# Shaping a nanobody against gamma-glutamylcyclotransferase

The surface this nanobody covers is a largely helical stretch near the C-terminus of gamma-glutamylcyclotransferase from a Chloroflexia bacterium. It presents tyrosines and small aliphatic side chains among acidic residues and arginines. All structures here are computed, and every verdict on binding comes from calculation, not experiment.

Target sequence: MTDDSNTYGFLFGADMEPGKIRRNPLTSESRFVSIGSISPTSVTEVGLLLPEVDEIWGLVVTLPRADSTLNYPRTSVTLRSGTVVQAALLTDTASFGTVEDIVAEAYYWELPRAWREALEGKADT

Starting nanobody: QVQLVESGGGLVQAEGSLRLSCLVSGDIFSSYAVGWYRQAPGKQREFVARITPFGNTEYADSVRGRFTISKDNSKKTLYLQMGSLQPEDTAVYYCRLYSPGLYWGQGTQVTVSS

Folding the sequences together gives this model.
Amino acid sequence: MTDDSNTYGFLFGADMEPGKIRRNPLTSESRFVSIGSISPTSVTEVGLLLPEVDEIWGLVVTLPRADSTLNYPRTSVTLRSGTVVQAALLTDTASFGTVEDIVAEAYYWELPRAWREALEGKADT
Amino acid sequence: QVQLVESGGGLVQAEGSLRLSCLVSGDIFSSYAVGWYRQAPGKQREFVARITPFGNTEYADSVRGRFTISKDNSKKTLYLQMGSLQPEDTAVYYCRLYSPGLYWGQGTQVTVSS
């Protein structure tokens, strides 16, 4: 019998960088599930650095230890499939990075074109 | 530290072909997406084509089917093969590296005469 209980996490911005994921004890053993989106209201502190959009795209991962996320806010994440899951918002706004860092990761992970281009436009202003 | 140098531009007759190159200094070339933009006189710079580290490509609608983006990681070089060129393709063509810092090249002029 397999245990289907998973703890989901959401990463966006510079925290999607593969080296950062590997070096962070919270995410070093995470497993990629899908790209997904959240409401901009879930990340109001960093919303000033982002374009005005209806959704913010990032990575959805599973985490092996549910208790590692107890201190993180929860948010609804819409997967690429349209399925909605509840995820811990793992991005650390204190180390968010520049908009240029965010653009680089959005292109690396092939997030939706409209999102990538909106970010690039913000970086270019 | 990172520099992008375009080459291969020039004057070509309509329906002709041209191949642009962009040499990227530094070891980060294979790790990031790279692409081409162009800017015609009096117009805003516009997206032309892009390729990811995984080899997936994207094109502007205006060039799809006529232009092909590719790269050679060992030579740290991005290419744009341009076919069926029209006067409307006349522009300065820029390469862009989507690494932190979002680097641009200096541009290379492509002029398509009728």

Residues are numbered sequentially along each chain, not by an antibody scheme. At the outset, the binder's CDR2 loop lies against target Tyr107, Tyr108, Glu110 and Arg116. Its CDR3 loop covers target Glu100 to Ala104 and reaches Tyr107, Glu120 and Asp124. All mutations are in the binder, and each mutant is built from, and compared with, the best design so far.

## Mutant 1

Asparagine in place of Ser31, arginine in place of Pro100 and glycine in place of Leu102 are predicted to diminish binding sharply. No reliable complex emerges. Pro100 rested on target Asp101 and Ala104, and Leu102 on target Glu100 and Val103, so lost nonpolar packing is a plausible cause.

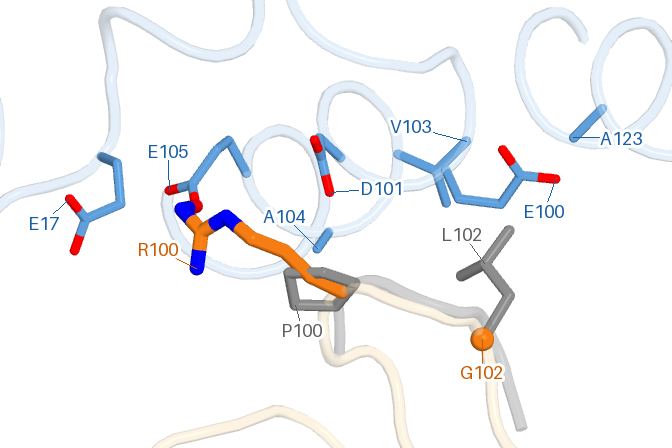
Arg100 and Gly102 near target Glu100, Asp101, Val103 and Ala104, with old side chains gray, new ones orange and target residues blue. Dashes in these pictures mark polar contacts in a single prediction; a bond that most other predictions lack is treated as absent in the text.

## Mutant 2

With lysine in place of Arg50, phenylalanine in place of Tyr98 and valine in place of Leu102, predicted binding diminishes greatly. The binder's position becomes uncertain. Arg50 and Tyr98 both lay against target Tyr107, and even conservative mutations alter reach and hydrogen bonding.

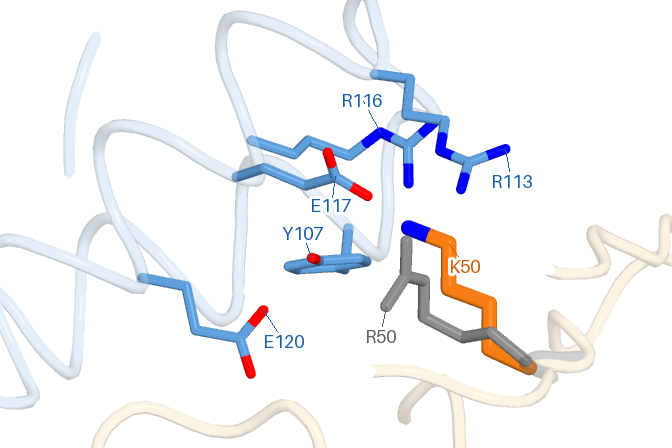
Lys50, overlaid on the earlier pose, near target Tyr107, Arg113 and Arg116.

## Mutant 3

Lysine in place of Arg50, isoleucine in place of Tyr59 and aspartate in place of Ser99 are predicted to diminish binding severely. Again the complex is unresolved. Tyr59 and Ser99 only grazed the target, which casts suspicion on Lys50: it lacks arginine's flat guanidinium group for lying against a ring.

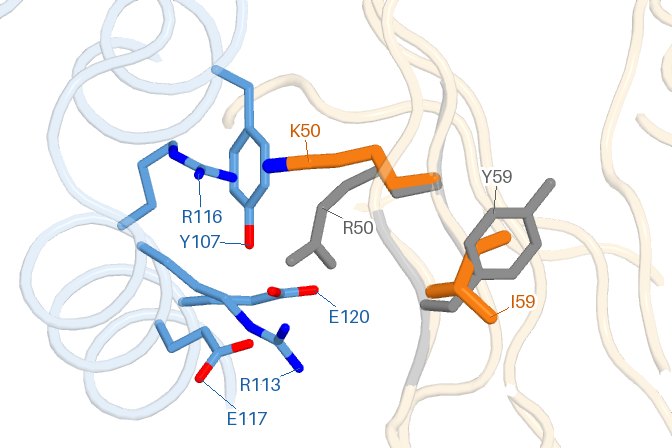
Lys50 and Ile59, overlaid on the earlier pose, with target Tyr107 and Arg113.

## Mutant 4

Methionine in place of Thr52, arginine in place of Tyr59 and tryptophan in place of Tyr98 are predicted to boost binding. This becomes the best design so far.

Met52 gives up threonine's hydrogen bond to target Glu110 but packs more widely, across target Tyr107, Glu110 and Arg116. Trp98 keeps tyrosine's packing on target Tyr107 and Glu120 and hydrogen-bonds to the latter, while Arg59 stays peripheral. Binder Tyr32 and Ala33 settle onto the target tyrosines, though binder Phe54 leaves target Tyr108 and binder Asn56 releases target Glu110. Broader coverage of Tyr107 may explain the gain, but no single mutation can be credited.

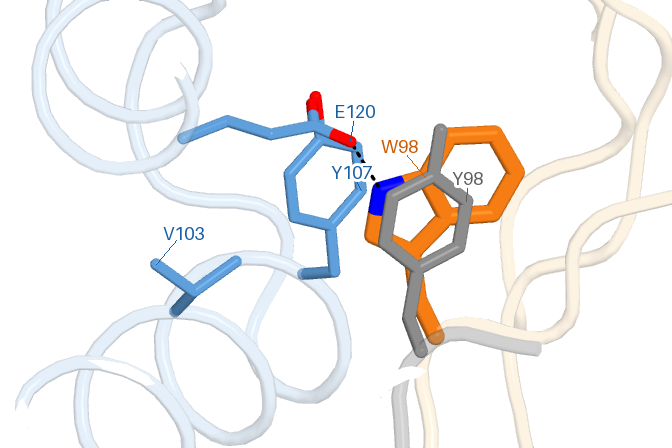
Trp98 with target Val103, Tyr107 and Glu120.

## Mutant 5

Threonine in place of Met52, leucine in place of Gly55 and tyrosine in place of Trp98 are predicted to diminish binding. Thr52 recovers its hydrogen bond to target Glu110 but no longer reaches target Tyr107 or Arg116, and Leu55 finds no lasting partner. Tyr98 matches tryptophan's contacts here, including the hydrogen bond, so that bond alone is unlikely to explain mutant 4.

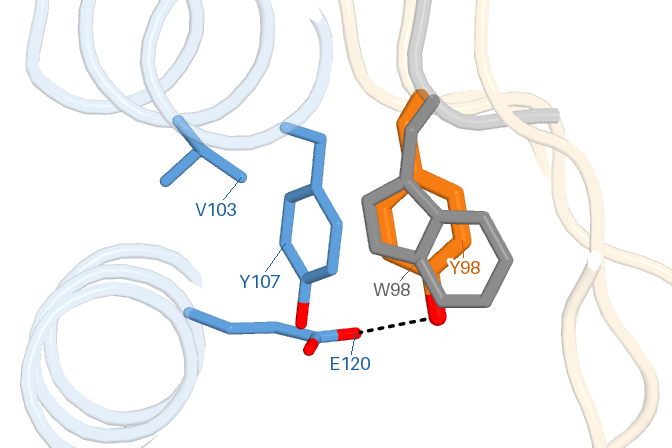
Tyr98 with target Val103, Tyr107 and Glu120.

## Mutant 6

Glycine in place of Arg50, leucine in place of Phe54 and tryptophan in place of Arg59 diminish predicted binding. In the best design so far, Arg50 packs against and hydrogen-bonds to target Tyr107 and forms a salt bridge with target Glu117. Glycine does none of this. Leu54 preserves the contacts with target Glu110, and a new backbone hydrogen bond from Trp59 to target Arg113 apparently cannot compensate.

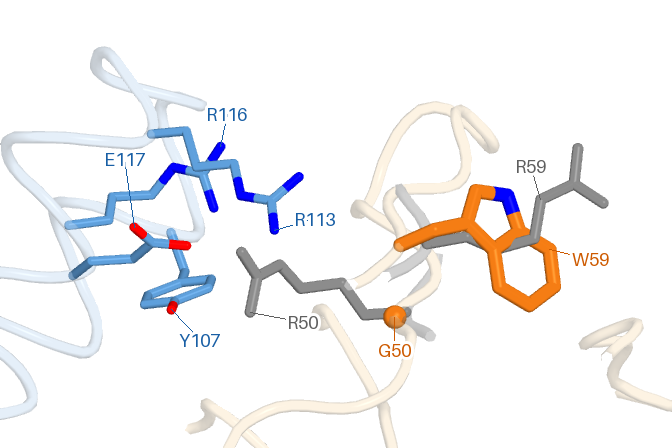
Gly50 and Trp59 with target Tyr107, Arg113 and Glu117.

## Mutant 7

Asparagine in place of Arg96, serine in place of Pro100 and isoleucine in place of Leu102 are predicted to diminish binding greatly. No dependable binding mode is found. Arg96 formed salt bridges with target Glu120 and Asp124, which a short, neutral asparagine cannot do, although the other mutations may contribute.

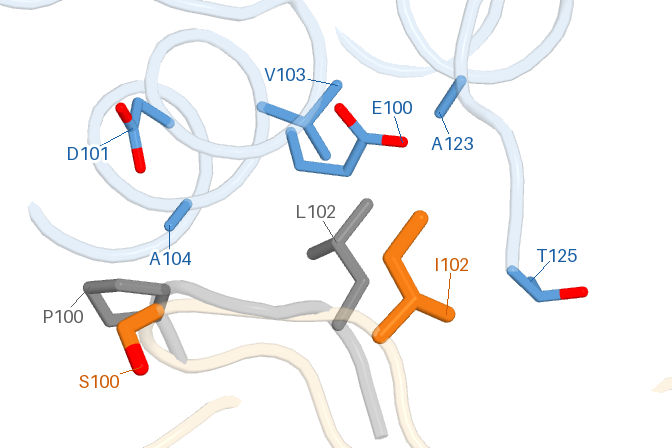
Ser100 and Ile102 near target Glu100, Val103 and Ala104.

## Mutant 8

With threonine in place of both Pro53 and Glu58, and phenylalanine in place of Leu102, predicted binding diminishes steeply. The complex cannot be modelled with confidence. Threonine cannot reproduce the salt bridge between Glu58 and target Arg116, and phenylalanine may be too bulky where leucine met target Val103.

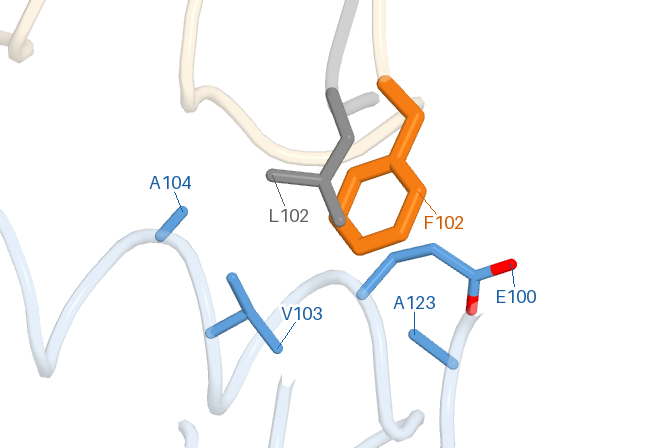
Phe102 near target Glu100, Val103 and Ala104.

## Mutant 9

Aspartate in place of Ser31, threonine in place of Met52 and tyrosine in place of Arg59 are predicted to diminish binding sharply. Positions 31 and 59 have little contact before or after. Thr52 again trades broad packing for a hydrogen bond to target Glu110, while binder Tyr37 and Arg50 lose hydrogen bonds to target Glu120 and Tyr107, respectively. Retaining Trp98 is evidently not enough.

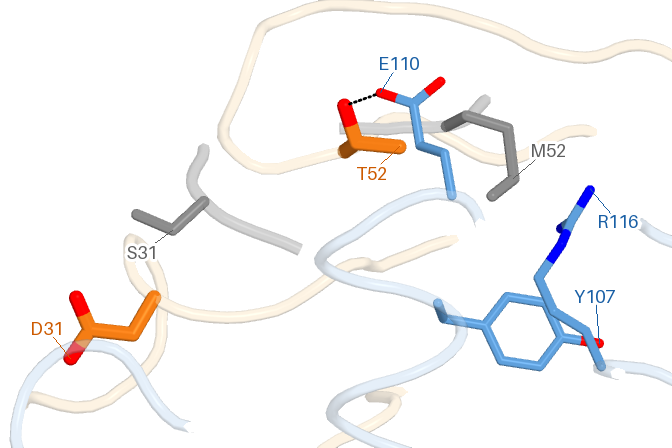
Thr52 and Asp31 with target Tyr107, Glu110 and Arg116.

## Mutant 10

Asparagine in place of Tyr32, phenylalanine in place of Pro53 and leucine in place of Gly55 greatly diminish predicted binding. Tyr32 and Pro53 both packed against target Tyr108, and neither replacement does. Leu55 again makes no stable contact. Uncovering that target ring is the likely cost.

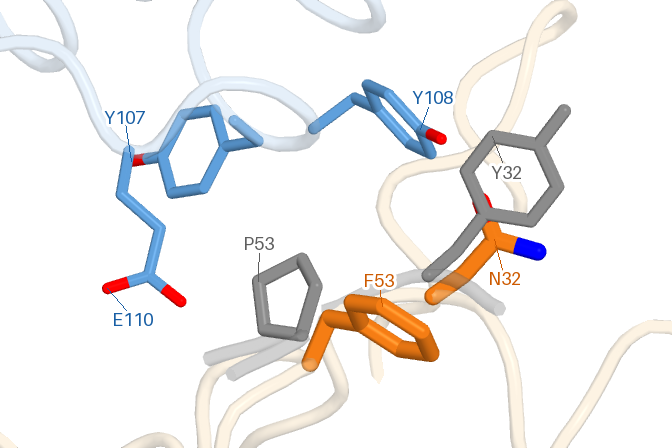
Phe53 and Asn32 with target Tyr107, Tyr108 and Glu110.

## Mutant 11

Lysine in place of Arg50, aspartate in place of Trp98 and threonine in place of Ser99 are predicted to diminish binding severely. No credible complex results. Asp98 removes a ring that covered target Tyr107 and would bring negative charge near target Glu120, which is probably unfavorable whatever Lys50 does.

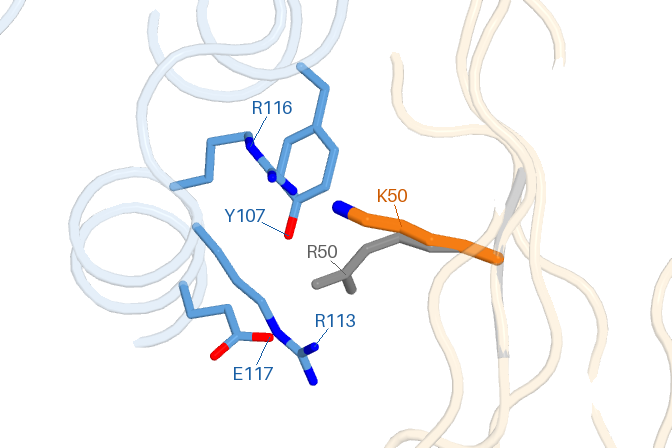
Lys50, overlaid on the earlier pose, with target Tyr107, Arg116 and Glu117.

## Mutant 12

Leucine in place of Ser31, arginine in place of Pro53 and threonine in place of Phe54 are predicted to boost binding. All three join the best design so far.

Arg53 keeps proline's packing on target Tyr108 and adds a hydrogen bond to that residue's backbone. Thr54 hydrogen-bonds to target Glu110, which phenylalanine could do only through its backbone, and binder Asn56 regains its own bond to that glutamate. Leu31, like serine, merely brushes target Tyr108. The gain plausibly comes from supplying donors to these oxygen atoms, though the mutations are not tested separately.

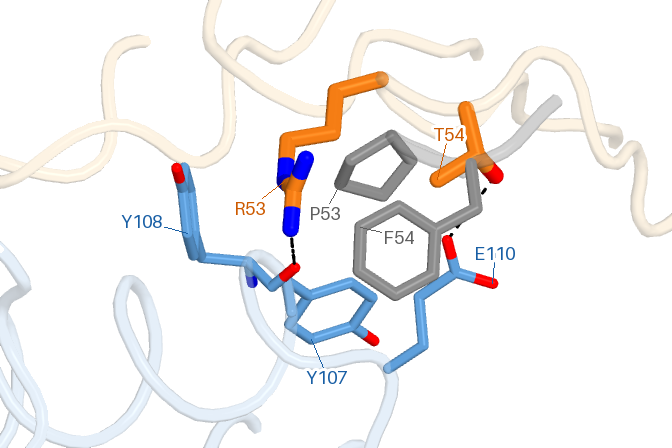
Arg53 and Thr54 with target Tyr107, Tyr108 and Glu110.

## Mutant 13

Tyrosine in place of Trp98, arginine in place of Pro100 and glycine in place of Leu102 are predicted to diminish binding. Arg100 forms salt bridges with target Asp101 and Glu105, but Gly102 abandons target Glu100 and Val103. Tyr98 loses target Glu120, and the binder's Tyr37 and Arg96 also loosen their hold on it. The new charge pairs seem not to repay these losses.

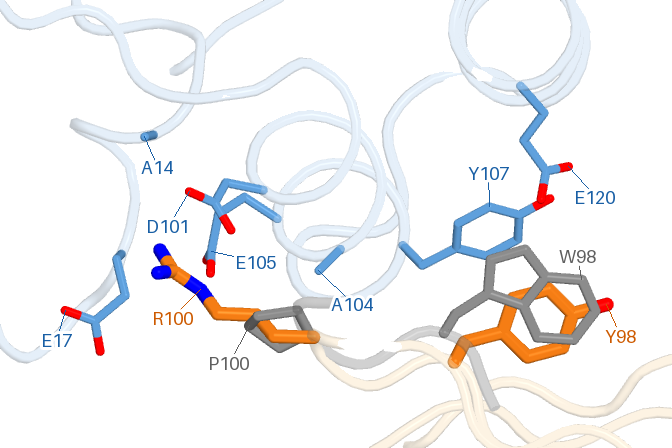
Arg100 and Tyr98 with target Asp101, Glu105, Tyr107 and Glu120.

## Mutant 14

With aspartate in place of both Tyr32 and Glu58, and asparagine in place of Arg50, predicted binding diminishes. Asp32 still touches target Tyr108, and Asp58 shifts the salt bridge from target Arg116 to Arg113. Asn50 only skims target Tyr107 and has no bridge to target Glu117, perhaps the main loss.

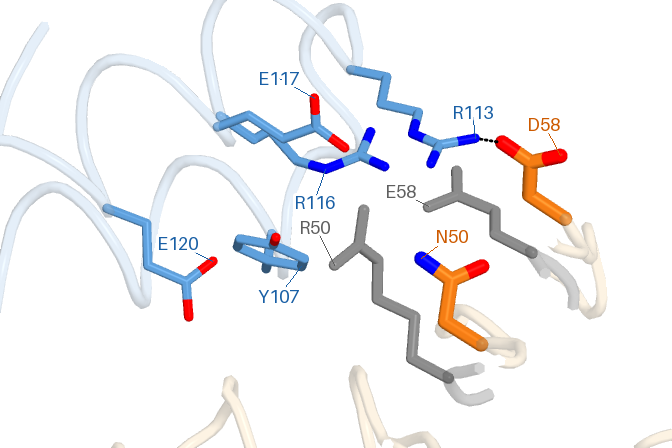
Asn50 and Asp58 with target Tyr107, Arg113, Arg116 and Glu117.

## Mutant 15

Proline in place of Arg50, methionine in place of Glu58 and alanine in place of Gly101 are predicted to diminish binding greatly. The binder has no well-defined position. The charges that paired with target Glu117 and Arg116 are both gone, and proline may also distort the binder's strand.

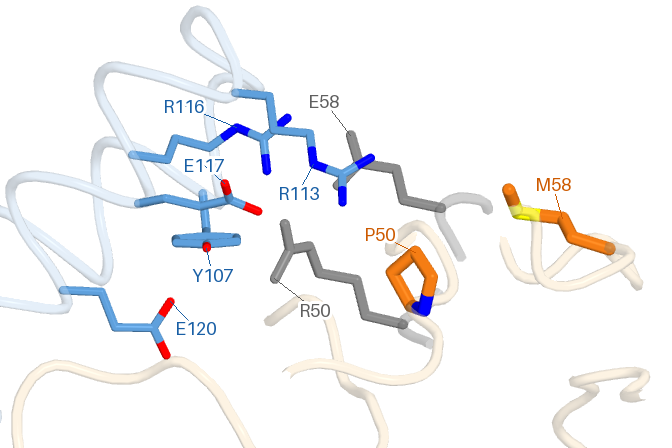
Pro50 and Met58, overlaid on the earlier pose, with target Tyr107, Arg116 and Glu117.

## Mutant 16

Phenylalanine in place of Tyr32, tyrosine in place of Arg50 and isoleucine in place of Arg96 sharply diminish predicted binding. Phe32 still packs on target Tyr108, and Tyr50 keeps both packing and hydrogen bonding with target Tyr107. However, the original salt bridges to target Glu117, Glu120 and Asp124 vanish. Although binder Arg45 picks up Asp124, the result suggests that the arginines' charges matter.

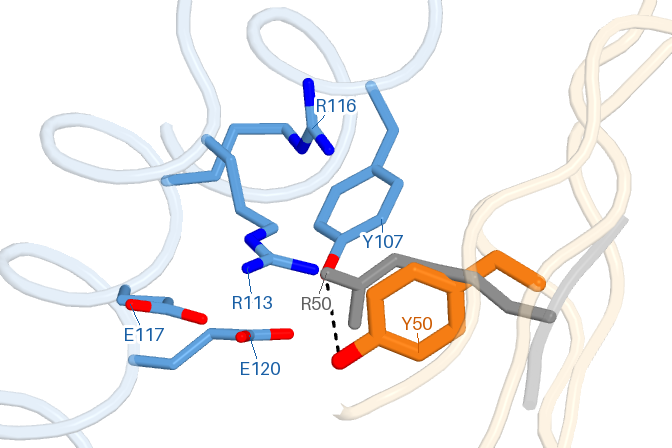
Tyr50 with target Tyr107, Arg116 and Glu117.

## Mutant 17

Glutamate in place of Arg50 and arginine in place of both Thr54 and Leu102 are predicted to diminish binding severely. No convincing complex is obtained. Glu50 might seem suited to the nearby target Arg113 and Arg116, but it would also face target Glu117. The other mutations remove a hydroxyl beside target Glu110 and a nonpolar partner for target Val103.

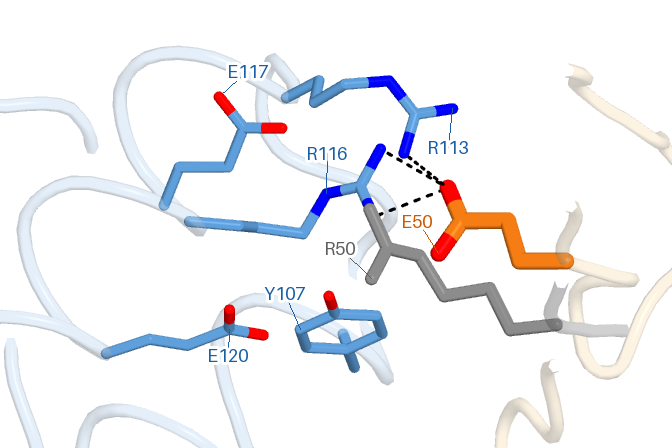
Glu50 with target Tyr107, Arg113, Arg116 and Glu117.

## The resulting design

Mutant 12 is the best overall, carrying Leu31, Met52, Arg53, Thr54, Arg59 and Trp98. It is predicted to bind far better than the starting nanobody, with moderate confidence in the modelled interface.

Final nanobody: QVQLVESGGGLVQAEGSLRLSCLVSGDIFSLYAVGWYRQAPGKQREFVARIMRTGNTERADSVRGRFTISKDNSKKTLYLQMGSLQPEDTAVYYCRLWSPGLYWGQGTQVTVSS

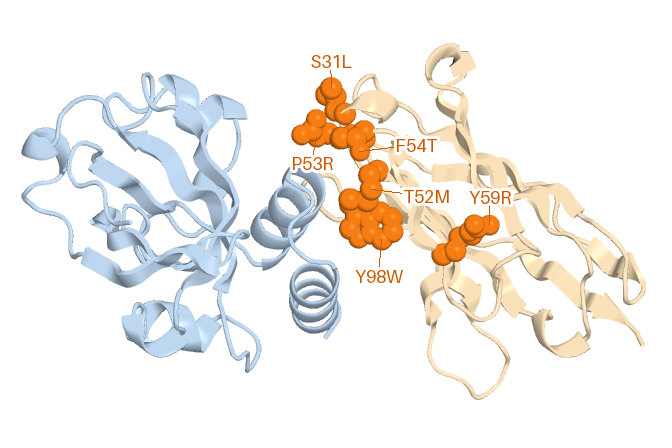
The final complex, with the target pale blue, the binder pale orange and side chains that differ from the start as orange spheres.

## What this target wants from a binder

Because mutations always came in groups, these preferences are inferences. The predictions favor covering target Tyr107 with a long nonpolar side chain at binder position 52, tryptophan at 98 and arginine at 50. Target Tyr108 suits packing from binder Tyr32 and Arg53, and target Glu110 suits hydrogen-bond donors at binder positions 54 and 56.

They also favor matched charges: binder Arg50 with target Glu117, binder Glu58 with target Arg116, and binder Arg96 with target Glu120 and Asp124. Binder Tyr37 adds a hydrogen bond to Glu120, while binder Pro100 and Leu102 provide nonpolar cover for target Ala104 and Val103.

The changes to avoid are replacing binder Arg50, Arg96 or Leu102, even conservatively, placing an acid at position 98, and giving up packing on the tyrosines for an isolated polar contact.